# Fitting a minibinder to the loops of a Csn2 protein

How does a small protein grip a surface made mostly of loops, where exposed backbone groups and charged side chains lie among prolines and valines? Burying a polar group costs it its water, while covering a nonpolar one pays best when the shapes match. This is the problem posed by a site on the Csn2 family CRISPR-associated protein of Monoglobus pectinilyticus.

Target sequence: MMLVHPYITEEIVFNENIINILVIENQPFFAEIISDIYNQTLRLPGRVVLSDDNIPIEIHKHMKLLTQIVPFDINERTLTSKFYSALKNIAVDEEHYYNTQEMIAKIKQYIFNLYDSFDYDLTIEDDIDISNLLKLFGLKFNEECLSISEKIIEHMLAVTEFEGEKIFVFVNLKSYIPEAELEALYKTAIHHKLKLLLIESTDRALLKHEKKLVIDNDLCEI

Starting binder, 64 residues: SAEVYYRFSRSGDYEIYLRIKGDRATVFIYDAKSGQAVALLNVNAKGLTVEDLFEIAEENIRKR

Predicted structure:
């Protein structure tokens, strides 16, 4: 699996043991690449190509762009929606179906008791989607007492579980995370076979497990 | 090192980008409406003109 672009001559190859670093010192080109990835994750036009055996694959299915590091939100909406869908499937399985229906019936009875004193002809939805109940209670991954790097790891693991395998693309991550902590993050990501791409505006020292491509201010590749 | 040449053409509902470095060329074909890549071709460009490379891209488009 590799990332290619018409204006970048080198290919970015994703292997389990390598963290890819793309440094773009030219500001207009940096903005263009980030904008392309962002748009293509939304099924909008862009010139970035993700390929498997030279066959283009869908960026919106296989890449996740993480531009906001502070605050870092483990509980991004797509993730929590997929998590609620997984729990809904459990709630309606053979083991849980009866108890789920019993709990819904108790809630409906409580609602009827609240308005019973009013003289209106009221109706309530018969078919309750359990995922909406989970959302109403704000069921989410706990972020308390987690560092930025811990939040990132938890998010990537949860996305992989509930959304499927992704290439995780970060923008200027090295501006937020010290080298020792970043190397620890790399070891955890490699252990879980996660695929990372760090897009950086500034060239920094090469760390263990990194493969770096630098595009300088004159758009020359180093 | 060989210089890199870039060429662009529009063919109906498709956009074609050529990246040419020495005897190698990469052909990028995008659906113009969705803006998504539909083909990626690695071509030996030795002895080929830019027009020949665009014709290779056009042939790929006709197969779609």
């Amino acid at each position: 699996m590799m990332l290619v672009h018409p204006y970048i001559t080198e290919e970015i190859v994703f292997n389990e043991n390598i963290i890819n670093i793309l440094v773009i010192e030219n500001q207009p080109f940096f903005a263009e690449i980030i904008s392309d990835i962002y748009n293509q994750t939304l099924r909008l036009p862009g010139r970035v190509v993700l390929s498997d055996d030279n066959i283009p694959i869908e960026i919106h299915k296989h890449m996740k762009l993480l531009t906001q590091i502070v605050p870092f939100d483990i509980n991004e909406r797509t993730l929590t929606s997929k998590f609620y869908s997984a729990l809904k499937n459990i709630a309606v399985d053979e083991e849980h179906y009866y108890n789920t229906q019993e709990m819904i019936a108790k809630i409906k009875q409580y609602i009827f008791n609240l308005y019973d004193s009013f003289d209106y002809d009221l109706t309530i939805e018969d078919d309750i989607d359990i995922s909406n109940l989970l959302k109403l209670f704000g069921l989410k991954f706990n972020e308390e007492c987690l560092s930025i790097s811990e939040k990132i790891i938890e998010h990537m693991l949860a996305v992989t579980e509930f959304e499927g395998e992704k290439i995780f693309v970060f923008v200027n991550l090295k501006s937020y995370i010290p080298e020792a902590e970043l190397e620890a993050l790399y070891k955890t990501a490699i252990h879980h076979k996660l695929k990372l791409l760090l897009i950086e505006s500034t060239d920094r020292a090469l760390l263990k497990h990194e493969k770096k491509l630098v595009i300088d201010n004159d758009l020359c590749e180093i | 090192s060989a210089e890199v040449y870039y060429r662009f053409s529009r063919s109906g509902d498709y956009e074609i980008y050529l990246r040419i470095k020495g005897d190698r060329a990469t052909v990028f074909i995008y659906d113009a409406k969705s803006g998504q890549a539909v083909a990626l071709l690695n071509v030996n460009a030795k002895g080929l003109t830019v027009e020949d490379l665009f014709e290779i891209a056009e042939e790929n488009i006709r197969k779609r």

Nothing here is measured: the structures are predicted, and each effect on binding reflects how a model rates the interface. Every round edits the best design so far, called the parent.

## 1. N42P

What does proline do in place of asparagine on the binder's fourth strand? With N42P, predicted affinity increases. The asparagine only grazes target N54, whereas the proline ring rests against it, and binder K21 also gains contact with target T9. Closer packing probably explains the gain, and N42P enters the parent.

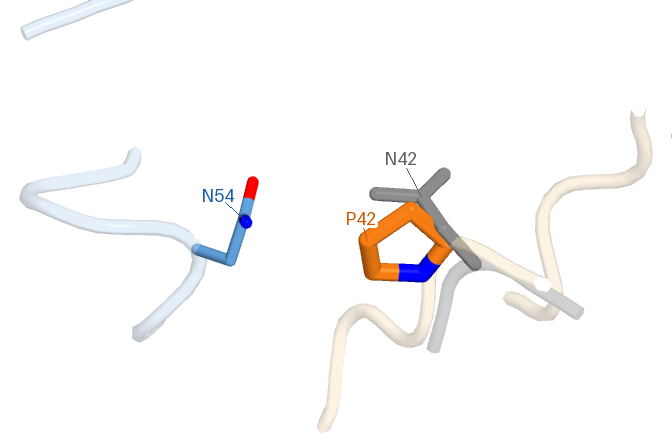
N42P beside target N54, with the old side chain in gray, the new one in orange and target residues in blue. Here and below, any dashes link polar atoms that lie close in one sampled model; the text follows the consensus of the predictions, so the two can differ.

## 2. G35N

How does a binder loop respond when its glycine becomes asparagine? G35N scores far below the parent. The glycine's backbone hydrogen bond to target G46 gives way to a contact with target P45, and binder K21 leaves target T9. Glycine may permit a backbone shape that this bond needs, and it stays.

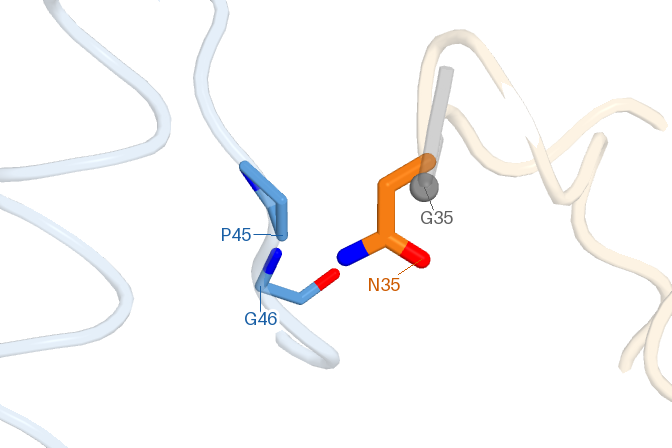
G35N with target P45 and G46.

## 3. Y30E

What if glutamate replaces the third-strand tyrosine next to target R47? Predicted affinity decreases sharply with Y30E. The tyrosine lies against target P6, R47 and V49 and hydrogen-bonds to the R47 backbone. The variant cannot be placed reliably, which suggests that an opposite charge is a poor substitute for the ring. The parent keeps Y30.

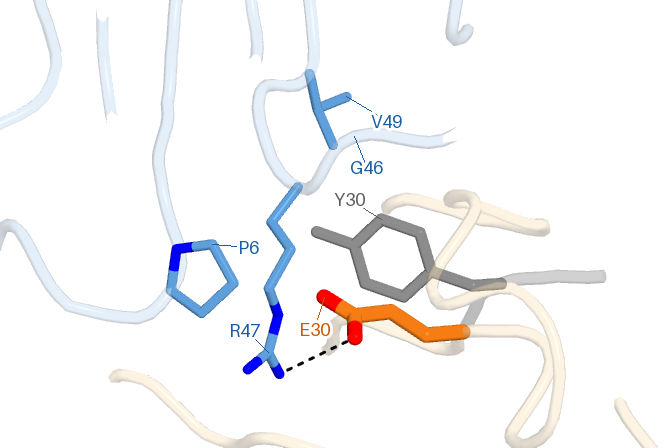
Y30E with target P6, G46, R47 and V49.

## 4. Q36M

Does it matter whether binder loop position 36 is polar? Q36M scores about level with the parent and is not kept. Glutamine hydrogen-bonds to the backbone of target L44, while methionine merely brushes target E58. The bond between binder G35 and target G46 also disappears, so the contacts do not explain the tie.

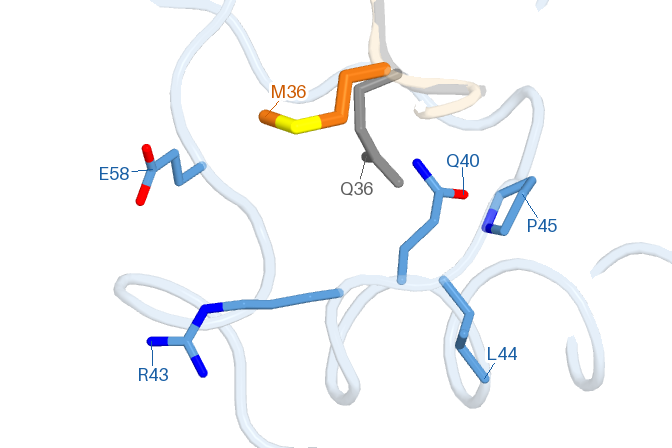
Q36M with target Q40, R43, L44, P45 and E58.

## 5. F28A

What follows from trimming the third strand's phenylalanine to alanine? F28A falls far below the parent. The ring spans target V4, H5, P6 and V49, and without it no dependable binding position emerges. A methyl group is presumably too small to cover this largely nonpolar patch. F28 remains.

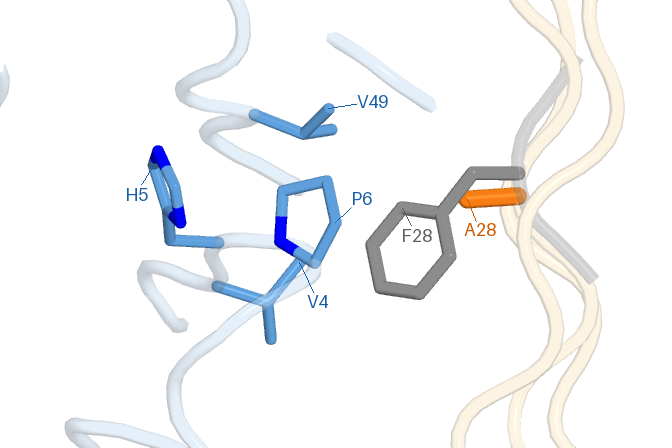
F28A with target V4, H5, P6 and V49.

## 6. A37F

And the opposite exchange, alanine to phenylalanine in a binder loop? A37F brings a large decrease in predicted affinity and is dropped. Alanine nestles against target V49 and P56, but with the ring present the arrangement of the complex becomes uncertain. There is probably little spare room here.

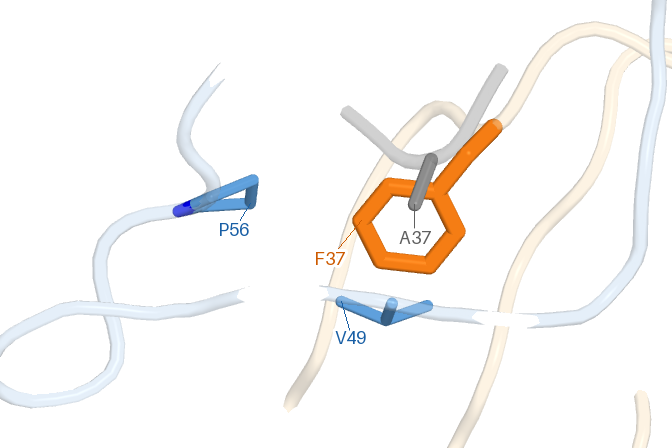
A37F with target V49 and P56.

## 7. R19Q

How does glutamine compare with arginine on the second strand? R19Q scores above the parent and is carried forward. Arginine hydrogen-bonds to the backbone of target H5 and I8. Glutamine preserves those bonds and adds the backbone of target P6, although it stops packing against I8.

Elsewhere, binder Y6 gains a bond to the backbone of target Y7, and binder K21 forms a salt bridge with target E10. A shorter, neutral side chain may let this target loop settle more comfortably.

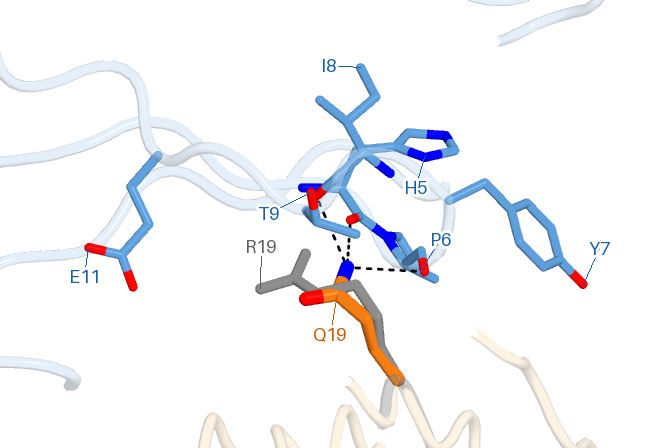
R19Q with target H5, P6, Y7, I8, T9 and E11.

## 8. A2M/K21V

What comes of methionine near the binder's N terminus together with valine on its second strand? Predicted affinity increases, making A2M/K21V the new parent. Binder A2 has no consistent partner, but methionine reaches target Y7 and T9. Valine retains the lysine's contact with target T9 while giving up the salt bridge.

Binder V4 shifts from target T9 to Y7, and binder Y6 loses its hold on target P6 and Y7. The added nonpolar packing may outweigh these losses, though neither edit can be credited alone.

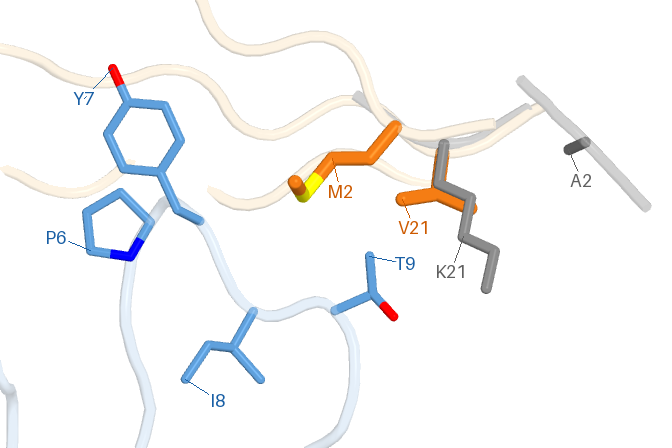
A2M/K21V with target P6, Y7, I8 and T9, the old binder laid onto the new pose.

## 9. E15N/F28D

Suppose the second strand loses an acidic side chain while the third gains one? E15N/F28D scores far below the parent and is discarded. In the parent, binder E15 forms a salt bridge with target R47, and F28 covers its nonpolar patch. The variant has no trustworthy modelled placement. Burying aspartate against valines is likely costly, but losing the salt bridge may contribute too.

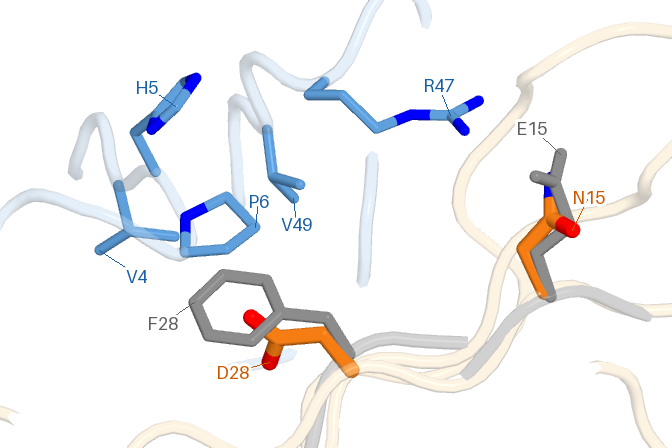
E15N/F28D with target V4, H5, P6, R47 and V49, the variant laid onto the parent's pose.

## 10. A37L

How does leucine, more flexible than phenylalanine, fare at binder position 37? A37L lowers predicted affinity steeply. Leucine still meets target V49 and P56, but binder Y30 loses contact with the former and binder L40 with the latter. Extra bulk seems to displace its neighbors, consistent with A37F. Alanine stays.

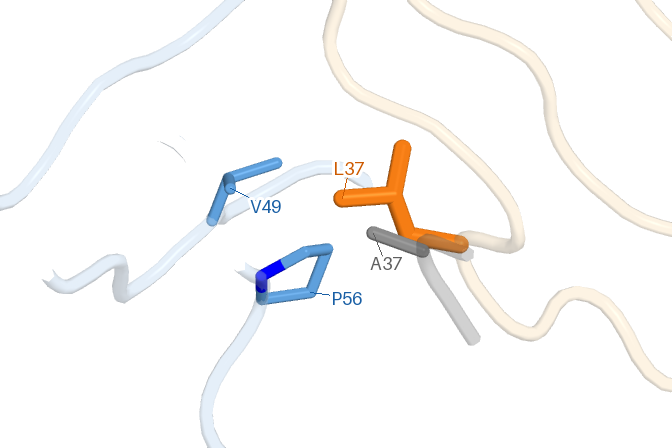
A37L with target V49 and P56.

## 11. V21N/Y30Q

What happens with amides on both the second and third strands? V21N/Y30Q lands far below the parent, which is retained. Asparagine touches target T9 as valine does. Glutamine bonds to the backbone of target G46, but the tyrosine's contacts with target R47 and V49 vanish, as does binder E15's salt bridge. Given Y30E, the missing ring is the likelier cause, although this pair does not isolate it.

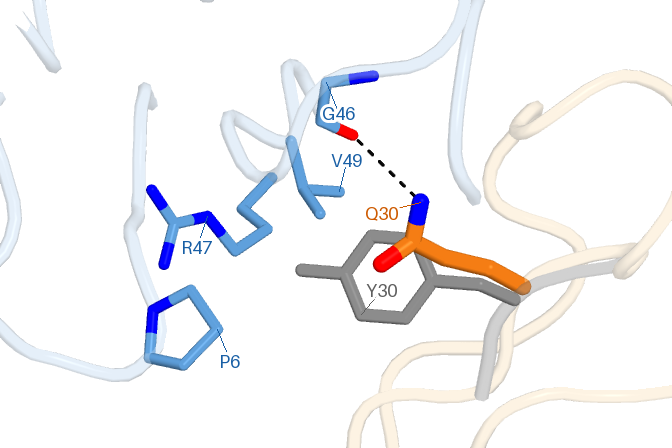
Y30Q with target P6, G46, R47 and V49.

## 12. V21I/R24K

Do conservative exchanges on those same strands shift the balance? V21I/R24K leaves predicted affinity essentially unchanged. Isoleucine takes over valine's contact with target T9. Binder R24 only skims that threonine, whereas lysine forms a salt bridge with target E11. Such a bridge may add little if water competes for the charges. Neither edit is kept.

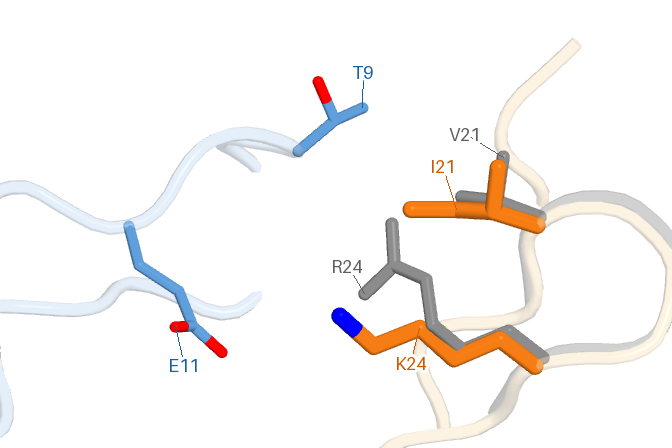
V21I/R24K with target T9 and E11.

## 13. Y30R/V38F

What about arginine on the third strand paired with phenylalanine on the fourth? Y30R/V38F scores below the parent and is set aside. Arginine trades the tyrosine's contacts for a bond to the backbone of target G46, and brings positive charge close to target R47.

Binder E15 loses its salt bridge, and binder L40 parts from target N54. Position 38 hardly reaches target P56 with either side chain, so repulsion and lost packing at position 30 are the more plausible causes.

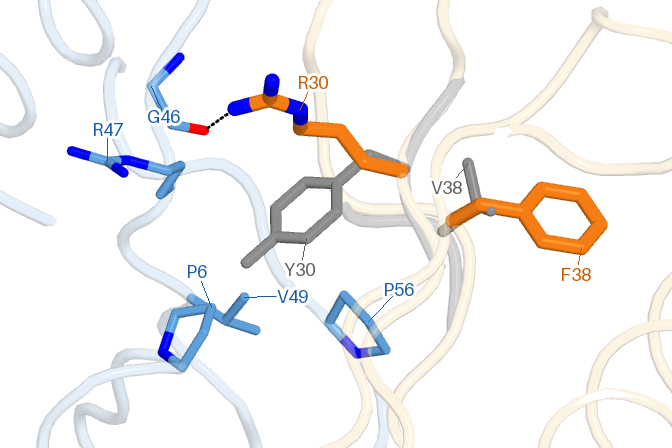
Y30R/V38F with target P6, G46, R47, V49 and P56.

## 14. F28N

How does a neutral amide serve at binder position 28? Predicted affinity decreases with F28N, so phenylalanine is retained. Asparagine makes only glancing contact with target V4, P6 and V49, and binder Y17 slips off target Y7. As with alanine and aspartate, the replacement appears to lack the nonpolar area this patch needs.

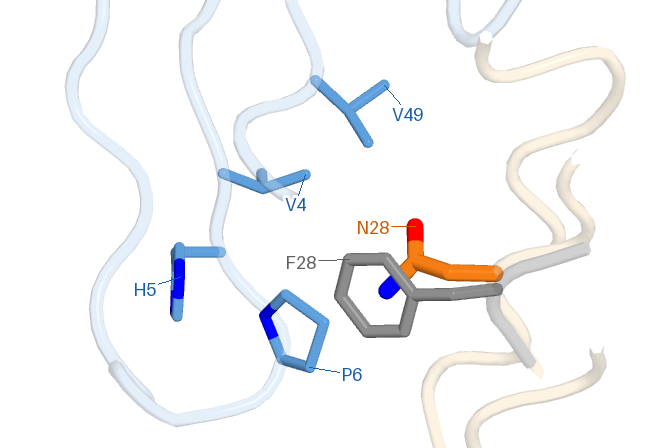
F28N with target V4, H5, P6 and V49.

## 15. Q19L/S34L

What do leucines on the second strand and in a binder loop change? Q19L/S34L scores roughly even with the parent and is not adopted. Binder L19 exchanges glutamine's hydrogen bonds for packing against target P6 and T9. Binder L34, like the serine, stays at the fringe near target P45, and binder Q36 gains a bond to target Q40. These new contacts may offset the lost bonds, but the edits' separate effects are unknown.

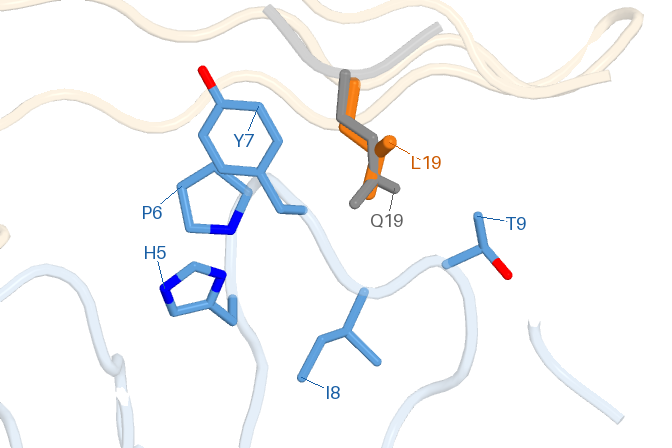
Q19L with target H5, P6, Y7, I8 and T9.

## What this target asks of a binder

The best design carries A2M/R19Q/K21V/N42P and scores far above the start, with a confidently predicted interface.

Its sequence: SMEVYYRFSRSGDYEIYLQIVGDRATVFIYDAKSGQAVALLPVNAKGLTVEDLFEIAEENIRKR

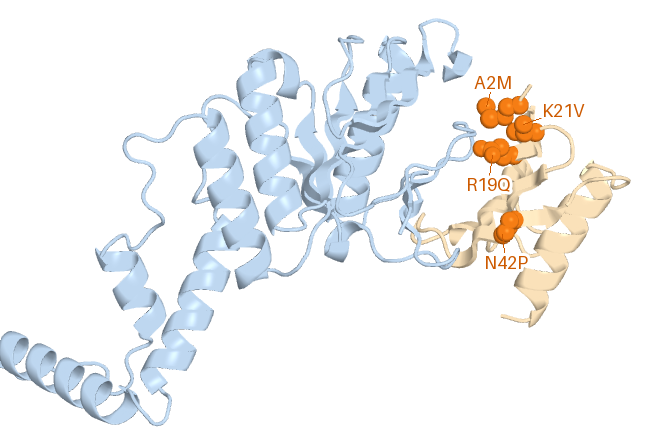
The final complex, with the target in pale blue, the binder in pale orange and side chains that differ from the start as orange spheres.

The predictions favor an aromatic center: binder F28 over target V4, H5, P6 and V49, and binder Y30 against target R47 and V49. Beside it they favor small binder residues, with G35 bonding to the target backbone and A37 leaving room for Y30 and L40.

Along the target's N-terminal loop, they prefer glutamine to arginine at binder position 19, with leucine apparently tolerated, and they favor the nonpolar binder pair M2 and V21 near target Y7 and T9. Binder P42 suits target N54.

The changes they disfavor are small or polar replacements for F28, charged or amide replacements for Y30, bulk at position 37 and asparagine at position 35. A new salt bridge or hydrogen bond does not by itself promise higher predicted affinity.